Student: How does an antibody grip a site where positively charged lysines and an arginine lie beside small polar serines and exposed, oily isoleucines? That is the problem on this Bacteroidota target, an extracellular endo-alpha-(1->5)-L-arabinanase C-terminal domain-containing protein.

The target sequence is: MKLFITLLLCGFGLISNAQTSKELIGKWKLVKETKDGVVTTPTDVYQVFMEDGIFQGINGSNSRKGKWKLSDDNKELTIKISIISIKFSVDYFDAKKRTISSDKTGKLEYVKVE

The starting antibody Fv is: VH: QVQLQESGPGLVKPSETLSLTCTVSGFSVSDYPVHWVRQAPGKGLEWLGVILDPDTTIYNTPFTSRLTISVDTSKNQFSLKLSSVTAADTAVYYCAREDDDHLDHWGQGTLVTVSS VL: EIVLTQSPDFQSVTPKEKVTITCRASQSVETSLHWYQQKPDQSPKLLIKHASTLHSGIPSRFSGSGSGTDFTLTINSLEAEDAATYYCQQFGSSPVTFGQGTKLEIK

Structure prediction before any mutation:
Amino acid sequence: MKLFITLLLCGFGLISNAQTSKELIGKWKLVKETKDGVVTTPTDVYQVFMEDGIFQGINGSNSRKGKWKLSDDNKELTIKISIISIKFSVDYFDAKKRTISSDKTGKLEYVKVE
Amino acid sequence: QVQLQESGPGLVKPSETLSLTCTVSGFSVSDYPVHWVRQAPGKGLEWLGVILDPDTTIYNTPFTSRLTISVDTSKNQFSLKLSSVTAADTAVYYCAREDDDHLDHWGQGTLVTVSS
Amino acid sequence: EIVLTQSPDFQSVTPKEKVTITCRASQSVETSLHWYQQKPDQSPKLLIKHASTLHSGIPSRFSGSGSGTDFTLTINSLEAEDAATYYCQQFGSSPVTFGQGTKLEIK
Repeated sequence: MKLFITLLLCGFGLISNAQTSKELIGKWKLVKETKDGVVTTPTDVYQVFMEDGIFQGINGSNSRKGKWKLSDDNKELTIKISIISIKFSVDYFDAKKRTISSDKTGKLEYVKVE
Repeated sequence: QVQLQESGPGLVKPSETLSLTCTVSGFSVSDYPVHWVRQAPGKGLEWLGVILDPDTTIYNTPFTSRLTISVDTSKNQFSLKLSSVTAADTAVYYCAREDDDHLDHWGQGTLVTVSS
Repeated sequence: EIVLTQSPDFQSVTPKEKVTITCRASQSVETSLHWYQQKPDQSPKLLIKHASTLHSGIPSRFSGSGSGTDFTLTINSLEAEDAATYYCQQFGSSPVTFGQGTKLEIK
């Protein structure tokens, strides 16, 4: 039972970087944060991924341009806004939902909206 | 049209706090980070730090104990305070807007002289 | 900290000449390298962004090239108003750093 579930999850890591990068393009709404055991449900917080590594972070009326890079194995997402660079672990990814985490931000869960 | 303008006292006594304001127009302070850069007379450009939002500032290492950068979004104003100044802090001080990863608009600069 | 070393520190130039200024980074900044012009008693002005992209309103005689660690600013036909100090600046990592500057004077 557990071995089968573990093997099924490992199969996810075989998706090509080009396919995952293409599916990442678009607008994603932050629906859940979990940090230090505390869960929050932010509103109006988005991540926008564009061609050529262009990124936009949105929090209400505030917006910041940046850059993004997905590692060749699809396990690490780096987002740089100004001189701040955060490397996220990609914990889950499909065409509609994604989960990332870092020590600085905790666990962040997104749904694709565009 | 994007504009930034530095203001503050031109003369500061040693050991006191240098305090400057950068007033901006033509853009939202919530959309663009603002940097402070200084230039001692006859010298090159020295980066002091950046403010991304009211809670997020990054300072150049030599200044971490003395420098405070802040923003008042209701006034479209950024502020710089540098404590315990010496003659080495005499410089023209600039604020500049970051777009992407470059500084596309600069204020005119204000000279601050540290002297008894 | 990424150190930017410009060359030359100073150059006396004749109008209409081609001028080349170099900037070498102590480690790769990819294309996050920008060029500024500063005339006497003025603030810096952005010329070239992302190593090679001409900023809006800048004359086409200015161009930039390079990536990684080695970068070049070129003025293809120098004009008298190009007498200024030129700085490279990187944003590849914190802290933001500038080159020491290259001063161009007219002969």

Tutor: It has to balance pairing charges, satisfying hydrogen bonds and covering nonpolar surface. All structures and outcomes here are computed rather than measured, so they may be mistaken. Each variant is compared with the parent, the best design so far, and numbering runs sequentially along each chain.

Student: What does changing heavy aspartate 99 to tyrosine in CDR-H3 do?

Tutor: Predicted stability stays about the same, so the parent stands. Heavy Asp99 forms a salt bridge with target Lys65, while the tyrosine finds no lasting partner. That bridge seems to contribute little.

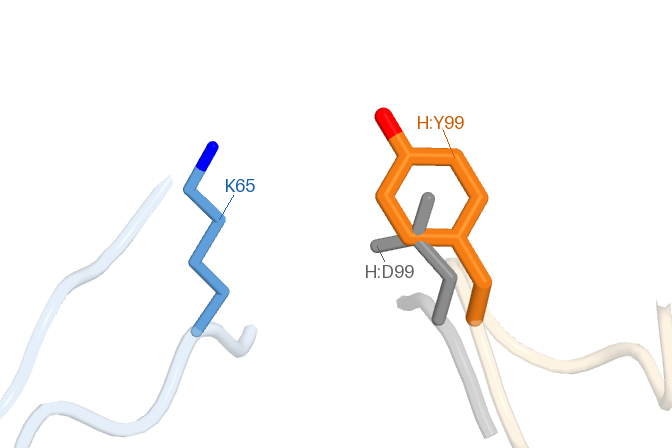
Heavy aspartate 99 to tyrosine is shown near target Lys65, with the old side chain gray, the new one orange and the target blue. Throughout, dashed lines are the polar contacts of just the one model drawn; the text follows the consensus of the predictions, so the two can differ.

Student: And heavy tyrosine 32 to tryptophan, in CDR-H1?

Tutor: It is predicted to be neutral and is not kept. The tyrosine only grazes target Arg64, and the larger ring makes no consistent contact. The bridge from heavy Asp99 to target Lys65 also disappears, again without apparent cost.

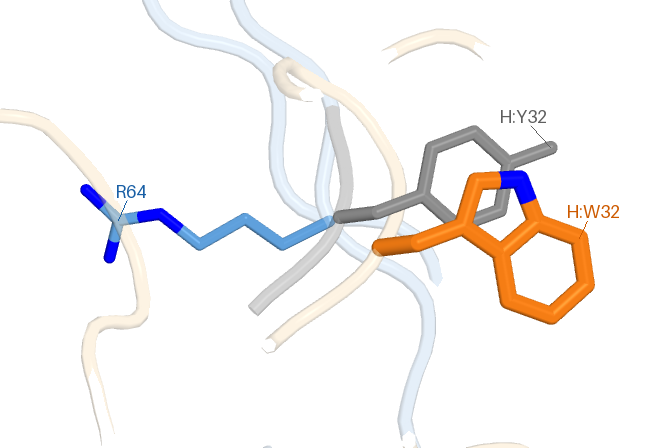
Heavy tyrosine 32 to tryptophan is shown beside target Arg64.

Student: What about heavy valine 29 to aspartate, in the same loop?

Tutor: The modelled complex is about as stable as before, and valine stays. Neither residue engages the target, so the added negative charge has no partner there. Heavy Asp99 loses its salt bridge here too.

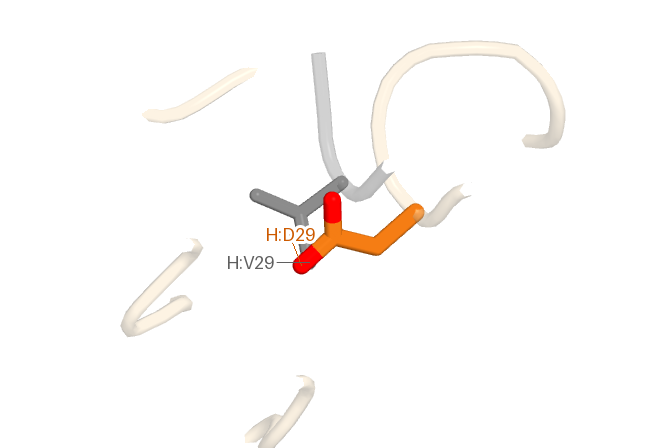
Heavy valine 29 to aspartate is shown, with no target residue near enough to draw.

Student: How does heavy glutamate 98 to asparagine, in CDR-H3, fare?

Tutor: It is predicted to destabilize the complex greatly, so glutamate remains. Heavy Glu98 lies against target Ser82 and hydrogen bonds to it. The variant has no reliable bound structure, but a shorter, uncharged side chain plausibly cannot maintain that bond.

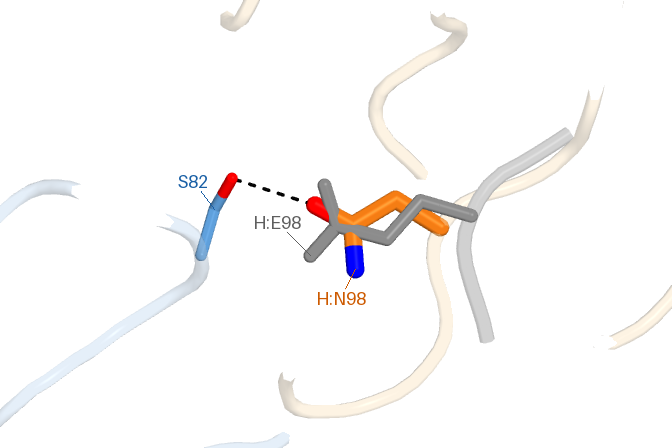
Heavy glutamate 98 to asparagine is shown with target Ser82.

Student: What happens on changing heavy aspartate 53 to asparagine in CDR-H2?

Tutor: This is predicted to destabilize the complex and is dropped. The aspartate only brushes target Arg64, and the variant cannot be placed on the target with confidence. So faint a contact does not explain the loss.

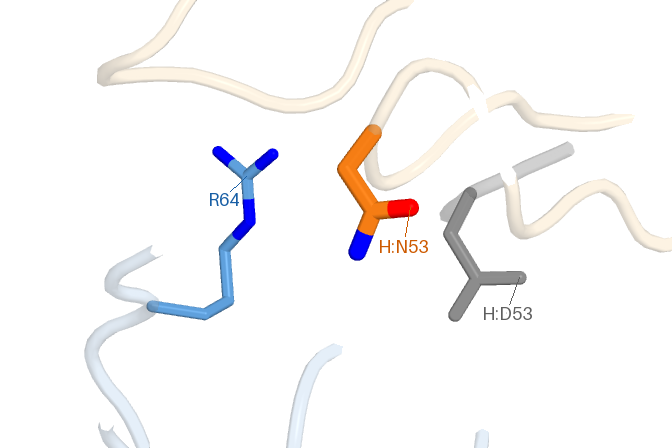
Heavy aspartate 53 to asparagine is shown next to target Arg64.

Student: And heavy aspartate 101 to phenylalanine, in CDR-H3?

Tutor: The change is predicted to stabilize the complex, and this variant becomes the parent. The aspartate has no persistent contact, whereas the ring rests against target Gly66, Lys67, Lys80 and Ser82. Lysines have long hydrocarbon stems and glycine leaves the backbone accessible, so this charged patch probably offers a good seat for a ring. The gain comes even though heavy Asp100 loses its salt bridge to target Lys67.

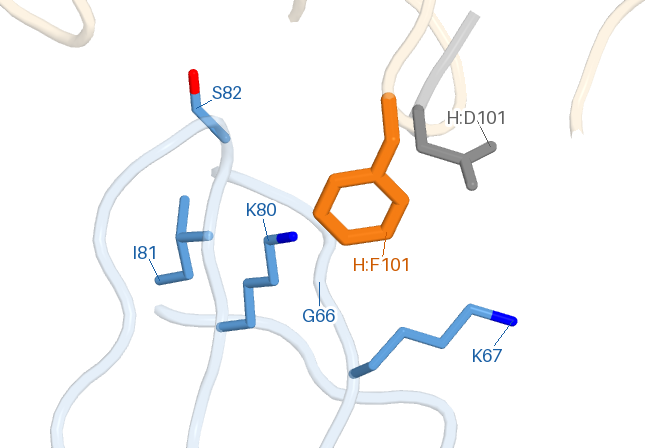
Heavy aspartate 101 to phenylalanine is shown among target Gly66, Lys67, Lys80, Ile81 and Ser82.

Student: With that ring present, what does heavy glutamate 98 to asparagine do?

Tutor: Again it is predicted to destabilize the complex severely, and the parent is retained. Glutamate still touches and hydrogen bonds to target Ser82, while asparagine yields no trustworthy binding arrangement. The ring apparently cannot make up for losing the glutamate.

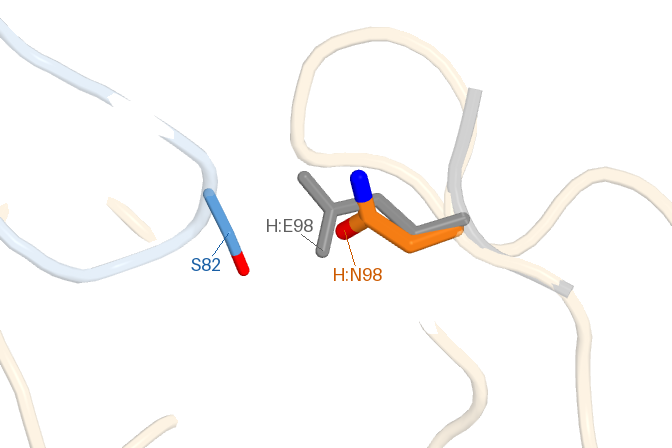
Heavy glutamate 98 to asparagine is shown near target Ser82, with the variant laid onto the earlier design's pose.

Student: What about heavy leucine 52 to glutamate, in CDR-H2?

Tutor: A large destabilization is predicted, so it is rejected. The leucine sits against target Ser82 and Ile84 and makes a backbone hydrogen bond to target Arg64. The variant's placement is uncertain, but burying a carboxylate beside an isoleucine is likely costly, even with an arginine nearby.

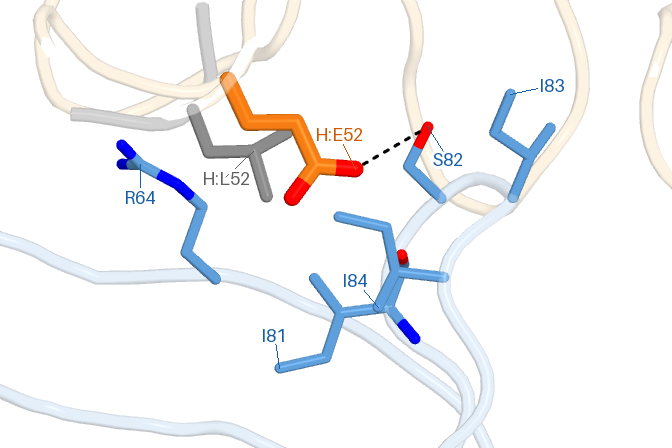
Heavy leucine 52 to glutamate is shown with target Arg64, Ile81, Ser82, Ile83 and Ile84.

Student: How about light phenylalanine 91 to leucine, in CDR-L3?

Tutor: Leucine is predicted to stabilize the complex and is carried forward. Both side chains press against target Ser82 and Ile83. However, light residue 91 loses its backbone hydrogen bond to target Lys80, and heavy Leu52 loses contact with target Ser82. The contacts therefore do not explain the gain, though a smaller side chain may fit more easily.

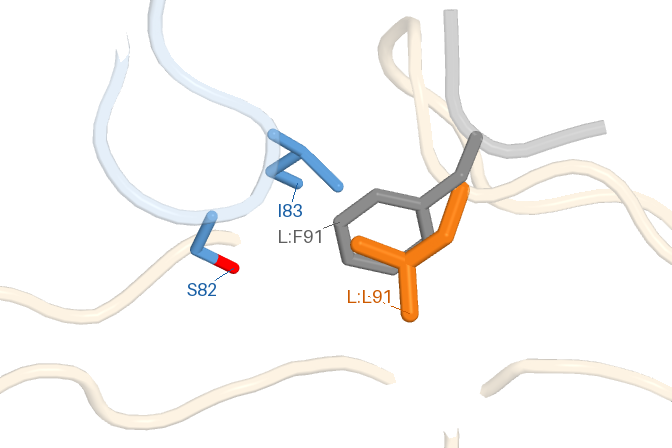
Light phenylalanine 91 to leucine is shown against target Ser82 and Ile83.

Student: What comes of changing heavy leucine 52 to isoleucine?

Tutor: It is predicted to stabilize the complex, giving a new parent. In the preceding parent, the leucine contacts only target Ile84. Isoleucine keeps that contact, adds packing against target Arg64 and Ser82, and restores the backbone hydrogen bond to Arg64. It is similarly nonpolar but branches closer to the backbone, a shape that may suit this spot better.

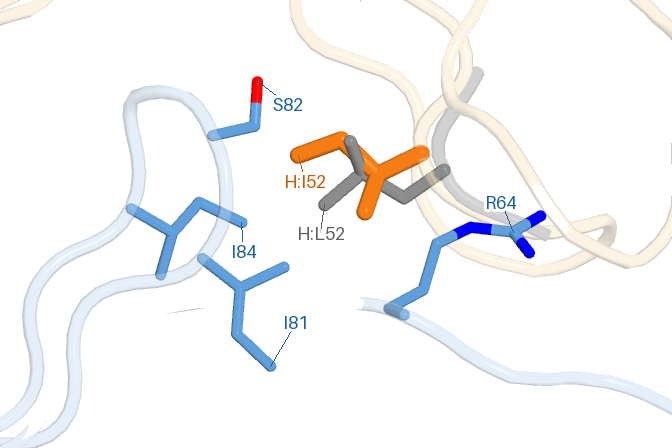
Heavy leucine 52 to isoleucine is shown among target Arg64, Ile81, Ser82 and Ile84.

Student: And heavy aspartate 31 to asparagine, in CDR-H1?

Tutor: No clear shift in stability is predicted, so aspartate stays. Both residues merely skim target Ser61, Ser63 and Arg64, which suggests that the charge matters little here.

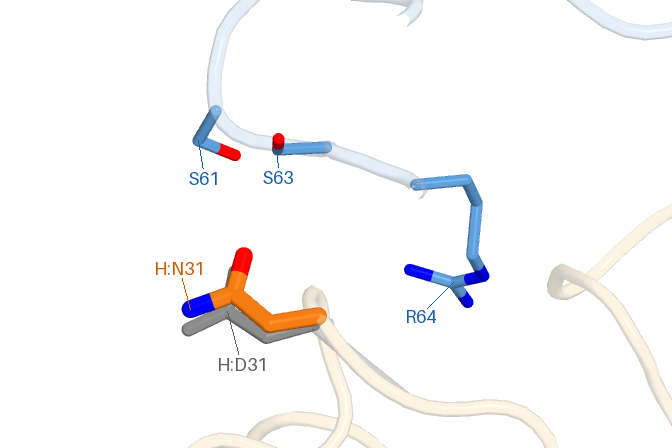
Heavy aspartate 31 to asparagine is shown near target Ser61, Ser63 and Arg64, with the old binder laid onto the new pose.

Student: What does heavy aspartate 53 to serine do?

Tutor: It leaves predicted stability much the same and is not adopted. Serine, like aspartate, lightly touches target Arg64. Elsewhere, heavy Phe101 gains contact with target Ile81, while heavy Ile58 loses contact with target Ile84. Since serine is also uncharged, lost charge alone is a poor explanation for the asparagine result at heavy position 53, although the parents differ.

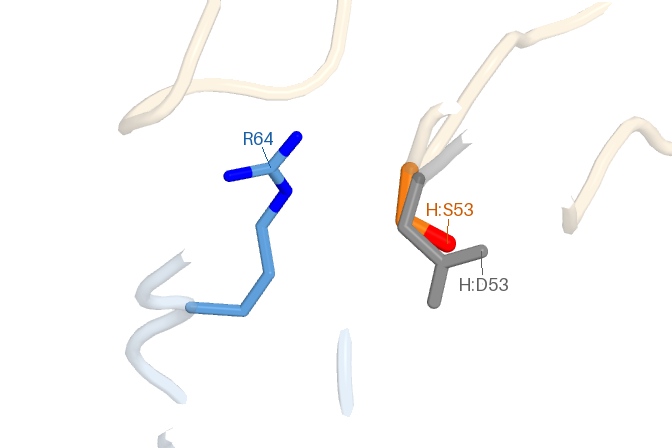
Heavy aspartate 53 to serine is shown beside target Arg64.

Student: How does light glycine 92 to tyrosine, in CDR-L3, compare?

Tutor: The prediction is essentially unchanged, and glycine remains. Either residue makes the backbone hydrogen bond to target Lys80, and the ring adds no further contact.

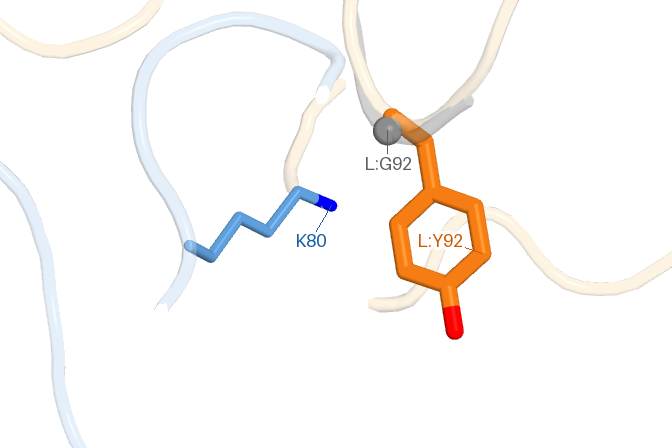
Light glycine 92 to tyrosine is shown with target Lys80.

Student: What about heavy aspartate 31 to serine?

Tutor: This is predicted neither to stabilize nor to destabilize the complex, so the parent holds. Serine keeps glancing contacts with target Ser63 and Arg64 and loses the one with Ser61. The position seems tolerant of small polar residues.

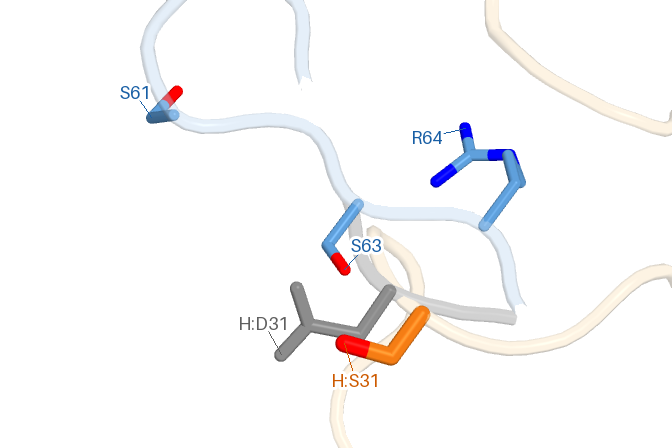
Heavy aspartate 31 to serine is shown near target Ser61, Ser63 and Arg64.

Student: And heavy phenylalanine 101 to leucine?

Tutor: Leucine here is predicted to destabilize the complex, so the ring stays. It still meets target Lys80 and Ser82 but no longer covers Gly66 and Lys67, and heavy Ser30 loses its packing against target Asn62. Heavy Asp100 regains its salt bridge with target Lys67, which suggests that the ring's broad coverage is worth more than that charge pair.

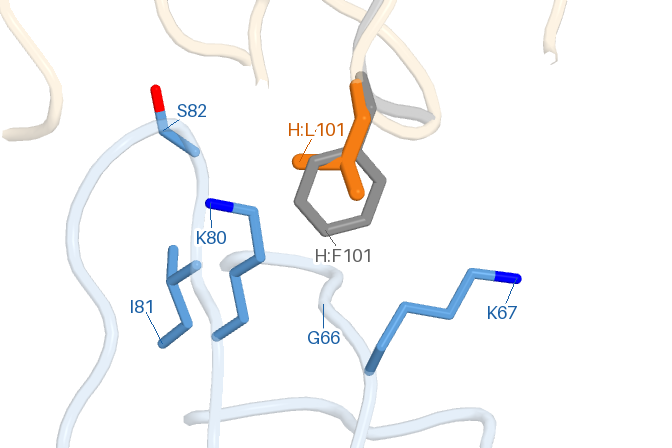
Heavy phenylalanine 101 to leucine is shown among target Gly66, Lys67, Lys80, Ile81 and Ser82.

Student: Which design ranks highest overall?

Tutor: The one combining heavy aspartate 101 to phenylalanine, light phenylalanine 91 to leucine and heavy leucine 52 to isoleucine. Together, these changes are predicted to stabilize the complex greatly relative to the start, with moderate confidence in the modelled interface.

Its sequence is: VH: QVQLQESGPGLVKPSETLSLTCTVSGFSVSDYPVHWVRQAPGKGLEWLGVIIDPDTTIYNTPFTSRLTISVDTSKNQFSLKLSSVTAADTAVYYCAREDDFHLDHWGQGTLVTVSS VL: EIVLTQSPDFQSVTPKEKVTITCRASQSVETSLHWYQQKPDQSPKLLIKHASTLHSGIPSRFSGSGSGTDFTLTINSLEAEDAATYYCQQLGSSPVTFGQGTKLEIK

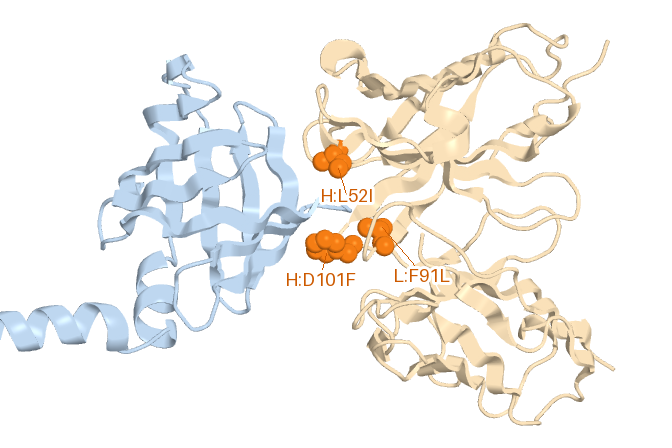
The whole final complex is shown with the target pale blue, the binder pale orange and the side chains that differ from the start as orange spheres.

Student: So what does this target want from a binder?

Tutor: The predictions favor well-fitted nonpolar side chains around the target loop of Ser82, Ile83 and Ile84, with heavy Glu98 hydrogen bonding to the serine. They prefer isoleucine at heavy 52, leucine at light 91 and phenylalanine at heavy 101, where the ring spans target Gly66, Lys67 and Lys80.

Heavy Trp47, Val50 and Ile58 and light Ser94 also surround target Ile83, and heavy Ser30 meets target Asn62, Ser63 and Arg64, though no variant tests those positions. Light 92 supplies a backbone hydrogen bond with either glycine or tyrosine.

The predictions argue against asparagine at heavy 98 or 53, glutamate at heavy 52, and giving up the ring at heavy 101. Extra bulk at heavy 32 brings no clear benefit. Despite the site's positive charge, they favor close packing and the glutamate's hydrogen bond over preserving salt bridges to its lysines.